Scientist: The target is an ArsR-type helix-turn-helix protein from a Planctomycetota bacterium: MELDRLIHERVRLGIVSALAVNGSLTFTDLRSLLGTTDGNLSAHARRLEDAGYVLCRKTFEGRTPKTEYQLTDIGRQELNAYLNHMEAIIQATRD

The starting antibody Fv is: VH: QVQLQESGPGLVAPSQSLSITCTVSGFSLSDFMVNWVRQPPGKGLEWLGMIRSFNSVTYNSALKSRLSISKDNSKSQVFLKMNSLHTDDTARYYCARIFRTPLAYWGQGTTVTVSS VL: DIVLTQSPASLSASVGETVTITCRASGNEYESVAWYQQKQGKSPQLLVYYADNLEDGVPSRFSGSGSGTQYSLKINSLQPDDFGSYYCQHLSTISTFGGGTKLEIK

Modelled complex:
């Protein structure tokens, strides 16, 4: 049994989970939800983006550019697989 | 910098097995998933499957019973095996890597002819 | 698996014309369609990802659009270098290509 090492990390699990619940979030939204630094969030989000788990888009709020994230099809499917593995581990531990 | 290069047998007899190696450089197989795609002569692209950084594999459902994808991270190599070859498995075989979702990096492909 | 129905299968056009190629998905909960150009004897090259994001270095006369089950690639003011084959793709943990569109000079 191998857990997805890209998702099995505190900040990256937080990113993909928050996006799964909220659909899309700005960088600022994610930073607030996760309580992490700009640099740390940026590094982890970049790893997810490069691997194809999240899509990063430029959007605008008035004249202000915003970085907005959402899960890709791959990211959603890999999160679901990860969560199924974790559920199996939890059940095994409780028995 | 990112490069993928396929190496295969060229000519294979029907009912035999095909083995193709994709050698990669400029990135780690522990960080990126790799896809296999083929194209019969004069025809379109057909996705075959992909291997994740953590070794889990998904396959084209129509071909799953004949396909095996594996890798060796230390050699920077991904392997495609296809059993029970038919002449319509004649195609150019590509390996390709995702960047930001789509297949942004492709090898040049290797032609495999299945013929008696 | 998602089926992508790409149309037309072939298209003849003149330099300077504007053409549109379409790709219809059998089902879609996500917007993860990509578009590729393939010239004879070459590997496919990415044009558009995630429906409407233009890849770096691709001329702005190319554009992608669509959502749900309908997607399009538009090429404004065709150049000689634009003739070749075009493919749409749904990329997930199980992926599918459209059947392709051969764009030929009239």
């Amino acid at each position: 049994m191998e857990l997805d090492r890209l998702i099995h990390e505190r900040v990256r699990l937080g990113i993909v989970s928050a996006l799964a619940v909220n659909g899309s979030l700005t960088f600022t939204d994610l930073r607030s939800l996760l309580g992490t630094t700009d640099g740390n969030l940026s590094a982890h989000a970049r790893r997810l983006e490069d691997a194809g788990y999240v899509l990063c888009r430029k959007t605008f709020e008035g004249r202000t550019p915003k970085t907005e994230y959402q899960l890709t099809d791959i990211g959603r499917q890999e999160l679901n697989a990860y969560l199924n593995h974790m559920e199996a581990i939890i059940q095994a531990t409780r028995d | 910098q990112v490069q993928l290069q396929e190496s295969g047998p060229g000519l294979v007899a029907p009912s035999q097995s095909l083995s193709i190696t994709c050698t990669v450089s400029g990135f780690s197989l522990s960080d990126f998933m790799v896809n296999w795609v083929r194209q019969p002569p004069g025809k379109g692209l057909e996705w075959l499957g992909m291997i994740r950084s953590f070794n889990s594999v998904t396959y084209n459902s129509a071909l799953k019973s004949r396909l095996s994808i594996s890798k060796d991270n230390s050699k920077s190599q991904v392997f495609l095996k296809m059993n029970s070859l038919h002449t319509d498995d004649t195609a150019r075989y590509y390996c390709a890597r995702i960047f930001r979702t789509p297949l942004a990096y492709w090898g040049q492909g290797t032609t495999v002819t299945v013929s008696s | 698996d998602i089926v992508l129905t790409q149309s037309p299968a072939s298209l003849s056009a003149s330099v300077g014309e504007t053409v549109t190629i379409t790709c219809r998905a059998s089902g879609n909960e996500y917007e993860s369609v990509a578009w590729y150009q393939q010239k004879q004897g070459k590997s496919p090259q990415l044009l558009v990802y995630y429906a409407d994001n233009l890849e770096d270095g691709v001329p702005s006369r190319f554009s992608g659009s669509g959502s749900g089950t309908q997607y399009s690639l538009k090429i404004n003011s065709l150049q000689p270098d634009d003739f070749g084959s075009y493919y749409c793709q749904h990329l997930s943990t199980i992926s599918t290509f459209g059947g392709g569109t051969k764009l030929e000079i009239k």

Where does it sit?

Colleague: Across the target's helices at Asp50 and Asp73 to Glu78, and the strand carrying Leu55 and Arg57. Numbering is sequential along each chain; H: and L: mark the antibody's heavy and light chains, and unprefixed residues are the target's. All structures and outcomes here are computed, not measured.

Scientist: Does predicted binding go down with H:F99E/L:Y50P?

Colleague: Yes, sharply. H:Phe99 lies against Asp50, and L:Tyr50 against Leu55 and Thr72, but the variant cannot be placed reliably. An acid beside Asp50 or the lost tyrosine ring could each be responsible.

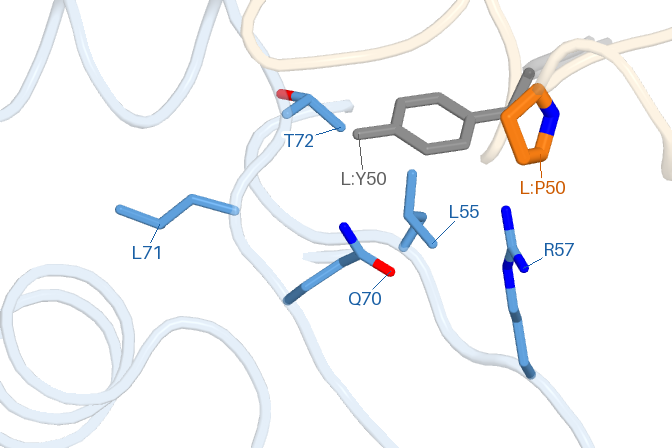
L:Y50P near target Leu55, Arg57 and Thr72, with old side chains gray, new ones orange and target residues blue. These views use one predicted model apiece and draw its polar contacts as dashes; the discussion ignores those that don't recur across predictions.

Scientist: True or false: L:S92F would outperform the template, our best design so far.

Colleague: False, it is predicted to do far worse. L:Ser92 sits against Asp73, and phenylalanine leaves the binding position uncertain. Perhaps a large nonpolar ring cannot fit beside that acid.

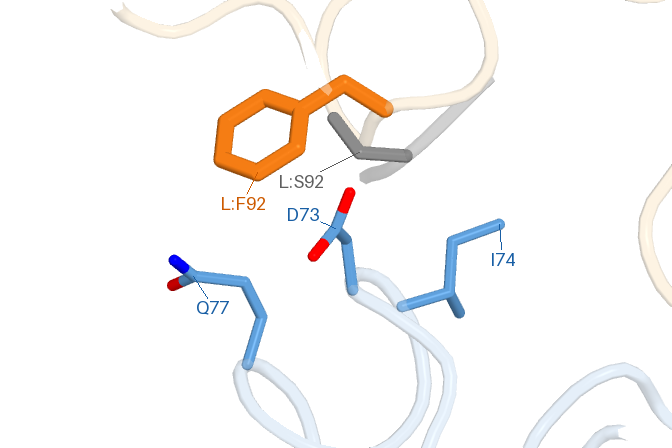
L:S92F with target Asp73, Ile74 and Gln77.

Scientist: What's the likely effect of H:R52L/H:S53P?

Colleague: A predicted gain, making this the template. In CDR-H2, leucine still touches Glu78 without arginine's salt bridge, while proline grazes Leu6 and Tyr53 where serine had no steady contact. The antibody shifts: H:Asp31 pairs with Arg47, H:Met50 meets Ile74, and L:Thr93 touches Asp73 but loses a hydrogen bond to Gln77. The new seating may explain the gain, though neither change is tested alone.

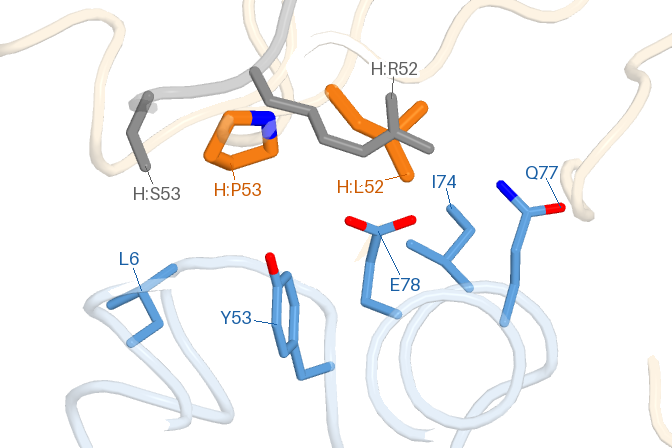
H:R52L/H:S53P with target Leu6, Tyr53, Ile74 and Glu78.

Scientist: Does H:F54G lower binding?

Colleague: No, predicted binding rises, and the change stays. Phenylalanine rested on Leu3 and Asp4; glycine only brushes the surface. Removing the ring seems to let its neighbours settle: H:Pro53 presses against Tyr53, H:Ser30 meets Arg5, and H:Asp31 adds a salt bridge to Arg5.

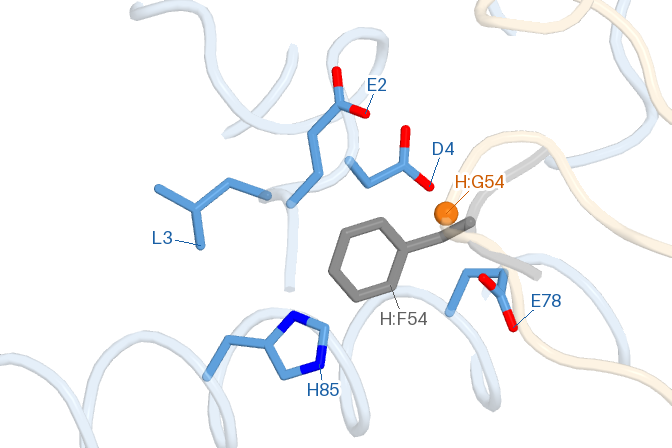
H:F54G with target Glu2, Leu3, Asp4 and Glu78.

Scientist: True or false: H:P53S/L:E31D would beat the template.

Colleague: False, it falls far behind in the prediction. Serine trades proline's fit against Leu6 and Tyr53 for a hydrogen bond to Tyr53. In CDR-L1, the shorter aspartate loses glutamate's salt bridge to Arg57. Either loss could matter.

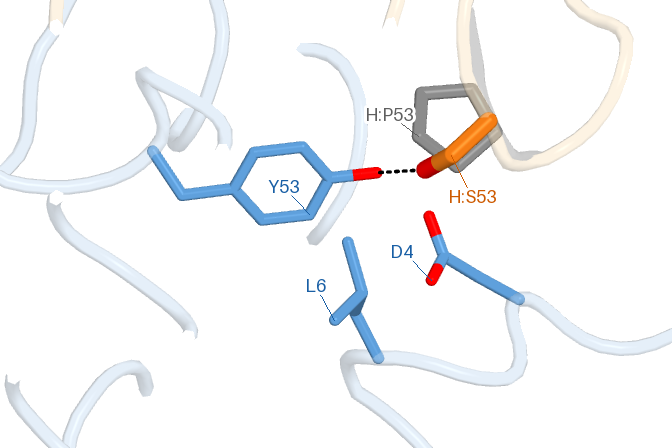
H:P53S with target Asp4, Leu6 and Tyr53.

Scientist: What should I expect from H:S30N/L:E31R?

Colleague: Likely no real change, so the template stands. Asparagine only skims Arg5, which serine rested against, and H:Asp31 loses its bridge there. Arginine replaces the bridge to Arg57 with a like charge. That bridge thus seems dispensable, which points indirectly to the lost proline in the previous trial.

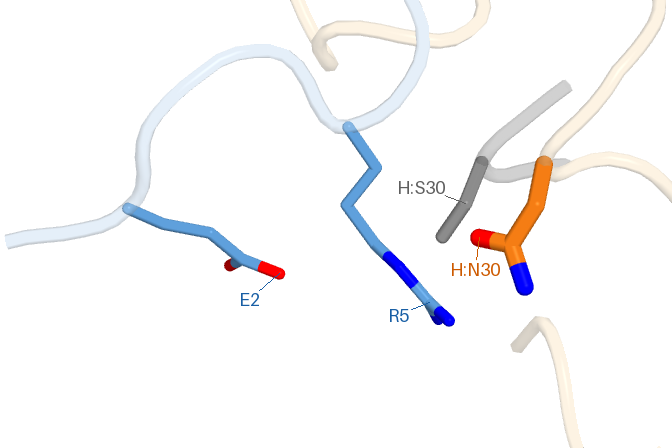
H:S30N with target Glu2 and Arg5.

Scientist: Does binding drop with H:D31Y?

Colleague: Yes, it is predicted to. This CDR-H1 aspartate forms salt bridges with Arg5 and Arg47. Tyrosine hydrogen-bonds to Arg5 and lies against it and Leu6, and H:Arg100 gains a backbone hydrogen bond with Gly52. These apparently cannot replace the negative charge.

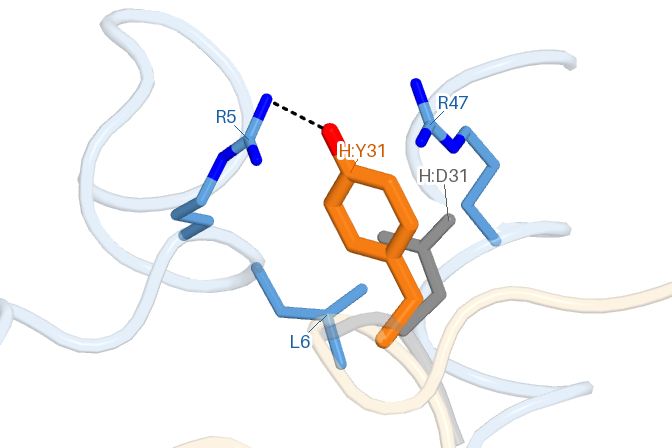
H:D31Y with target Arg5, Leu6 and Arg47.

Scientist: True or false: H:T58N would outperform the template.

Colleague: True, in the prediction, and it is carried forward. Threonine hardly reaches Gln77, whereas asparagine's amide hydrogen-bonds to it, a plausible source of the gain. H:Asp31 loses its Arg5 bridge, so that one looks expendable.

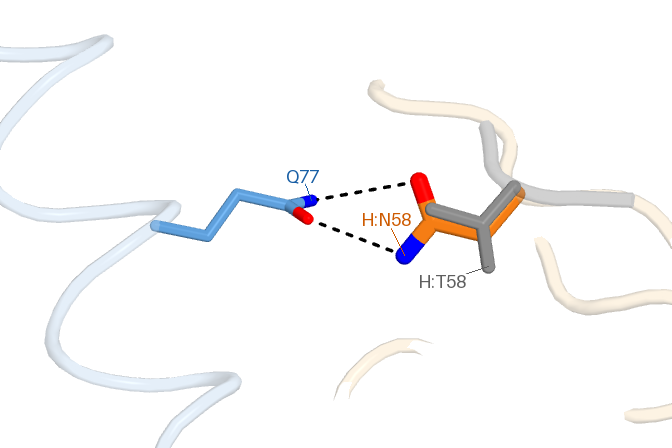
H:T58N with target Gln77.

Scientist: What's the likely effect of L:N53R/L:S92D?

Colleague: Little change in predicted binding, so neither is kept. Arginine hydrogen-bonds to the backbone of Cys56, where asparagine had no steady contact, but lies near the positive Arg57. Aspartate replaces serine's hydrogen bond to Asp73 with a like charge. Gains and costs may cancel.

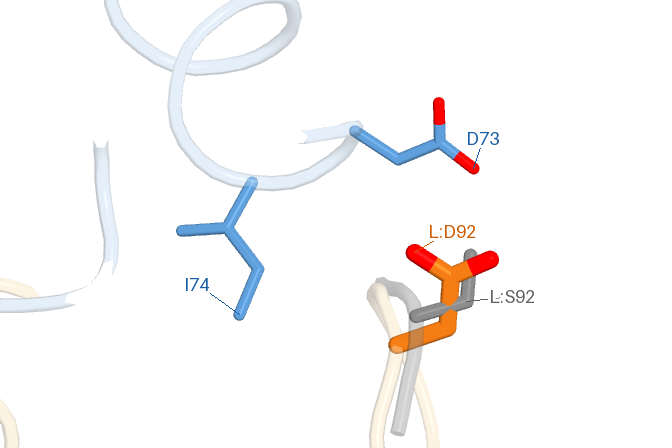
L:S92D with target Asp73 and Ile74.

Scientist: Does H:D31L/H:T101S reduce binding?

Colleague: Yes, the predicted loss is large. Leucine touches Leu6 but gives up the Arg47 salt bridge, and serine loses threonine's faint contact with Gly52. The tyrosine result makes the missing aspartate a suspect, though both changes may contribute.

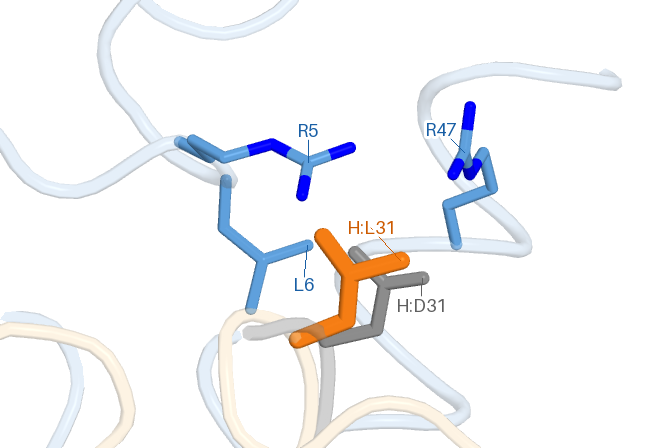
H:D31L with target Arg5, Leu6 and Arg47.

Scientist: True or false: H:N55H/L:Y50W would do better than the template.

Colleague: False, they are predicted to tie, and the template remains. Histidine turns a glancing contact with Glu2 into a hydrogen bond, to no evident benefit. Tryptophan covers Leu55 as tyrosine does, suggesting that either aromatic ring serves.

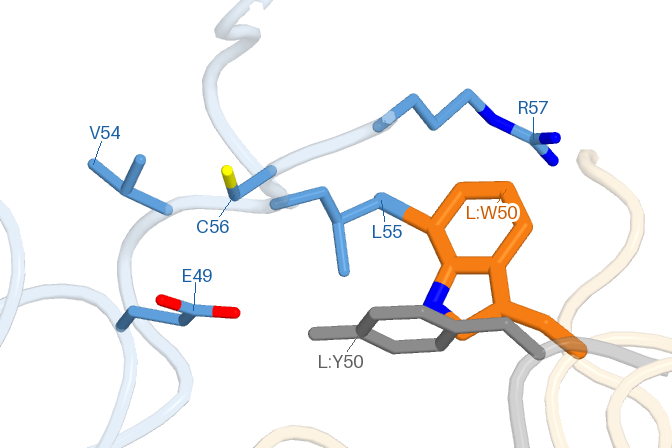
L:Y50W with target Glu49, Leu55 and Arg57.

Scientist: What is H:F99W/H:T101L likely to do?

Colleague: Improve predicted binding, so both join the template. In CDR-H3, leucine fits against Gly52 and Thr72, where threonine only grazed Gly52. Tryptophan touches Asp50 less than phenylalanine did, and H:Arg100 leaves Glu49. Meanwhile, H:Asp31 gains a backbone hydrogen bond with Ala51, which H:Pro53 also meets. Leucine's added nonpolar contact is a plausible cause, but it isn't isolated.

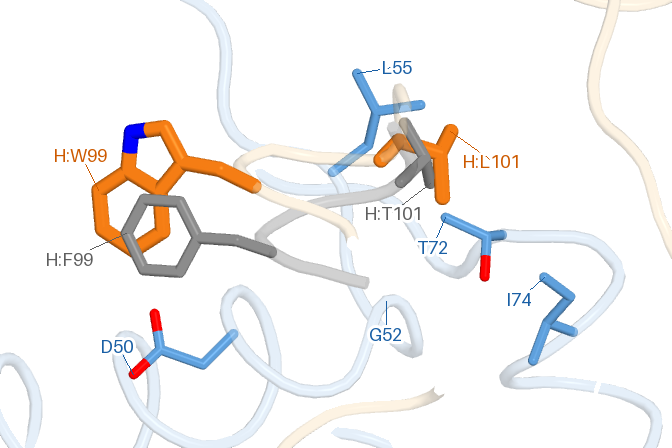
H:F99W/H:T101L with target Asp50, Gly52, Thr72 and Ile74.

Scientist: Does binding go down with H:S30T?

Colleague: No, the prediction stays level, and serine is retained. Both side chains merely brush Leu6, so the extra methyl group seems to have little to do.

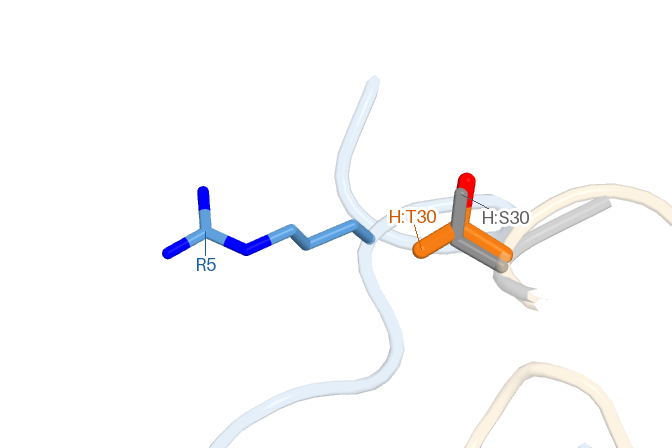
H:S30T with target Arg5.

Scientist: True or false: L:N53R/L:S92D would outperform the current template.

Colleague: False, this time it is predicted to do worse. Arginine finds no steady partner, where asparagine grazed Arg57, and aspartate again trades a hydrogen bond for a like charge beside Asp73. H:Trp99 gains contact with Gly52 and Ile74, but H:Met33 and H:Met50 leave Ile74, and the backbone bond to Ala51 goes. Without the Cys56 bond, the repulsion may go uncompensated.

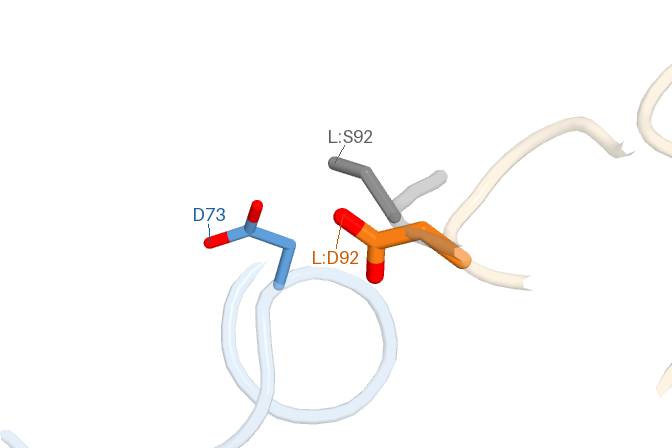
L:S92D with target Asp73.

Scientist: What's the likely effect of H:S30L/L:Y30K?

Colleague: Likely no real difference, so the template holds. Leucine skims Leu6 just as serine does. Lysine loses tyrosine's contact with Asp73 and forms no salt bridge, while H:Leu101 picks up Leu55. Neither position appears demanding.

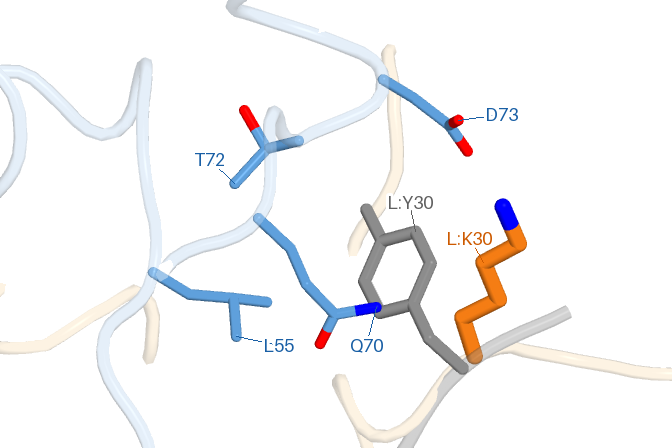
L:Y30K with target Leu55, Thr72 and Asp73.

Scientist: Does H:G54L/L:S92D weaken binding?

Colleague: Yes, greatly in the prediction. Leucine presses on Asp4, which glycine only brushed, and aspartate again puts a like charge by Asp73. CDR-H3 gains contacts, but H:Asp31 loses both Arg47 and Ala51, and H:Pro53 leaves Leu6. Bulk at H:54 may unseat these neighbours, as the phenylalanine result hints, though the aspartate could share the blame.

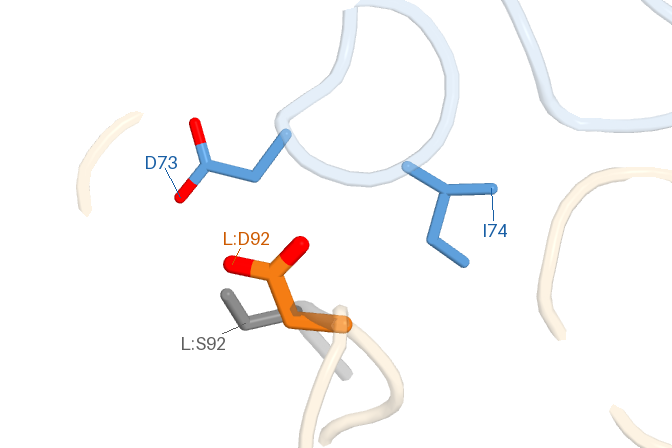
L:S92D with target Asp73 and Ile74.

Scientist: Which design is best overall?

Colleague: The one carrying H:R52L/H:S53P/H:F54G/H:T58N/H:F99W/H:T101L, with the light chain unchanged. It is predicted to bind far better than the start, with a confidently modelled interface.

Its sequence is: VH: QVQLQESGPGLVAPSQSLSITCTVSGFSLSDFMVNWVRQPPGKGLEWLGMILPGNSVNYNSALKSRLSISKDNSKSQVFLKMNSLHTDDTARYYCARIWRLPLAYWGQGTTVTVSS VL: DIVLTQSPASLSASVGETVTITCRASGNEYESVAWYQQKQGKSPQLLVYYADNLEDGVPSRFSGSGSGTQYSLKINSLQPDDFGSYYCQHLSTISTFGGGTKLEIK

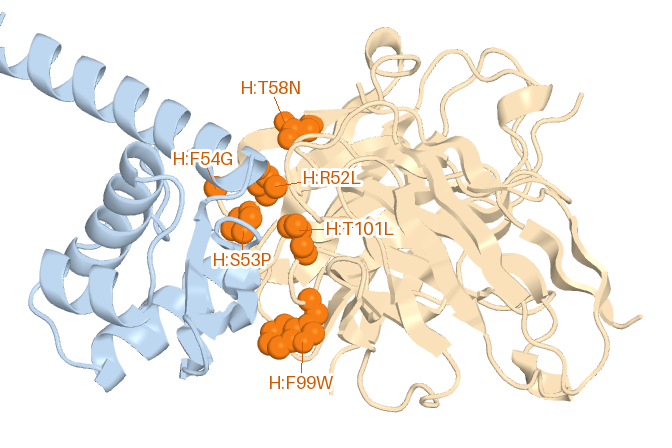
The whole final complex, with the target pale blue, the binder pale orange and side chains that differ from the start as orange spheres.

Scientist: What does this target want from a binder?

Colleague: The predictions favor nonpolar cover flanked by well-matched polar groups. H:Met33, H:Met50, H:Leu52 and L:Leu91 gather around Ile74. H:Pro53 fits against Leu6 and Ala51, H:Leu101 against Gly52 and Thr72, and an aromatic ring at L:50 covers Leu55, although these assignments rest on modelled contacts and paired changes.

Single changes give firmer support to an acid at H:31 facing Arg47, glycine at H:54, asparagine at H:58 bonding to Gln77, and a small polar serine at L:92 beside Asp73. H:30 tolerates variety, and the salt bridge to Arg57 appears optional.

The predictions argue against removing the charge at H:31, adding bulk at H:54, or putting a large ring at L:92. More tentatively, they disfavor acids facing Asp73 or Asp50, and proline at L:50.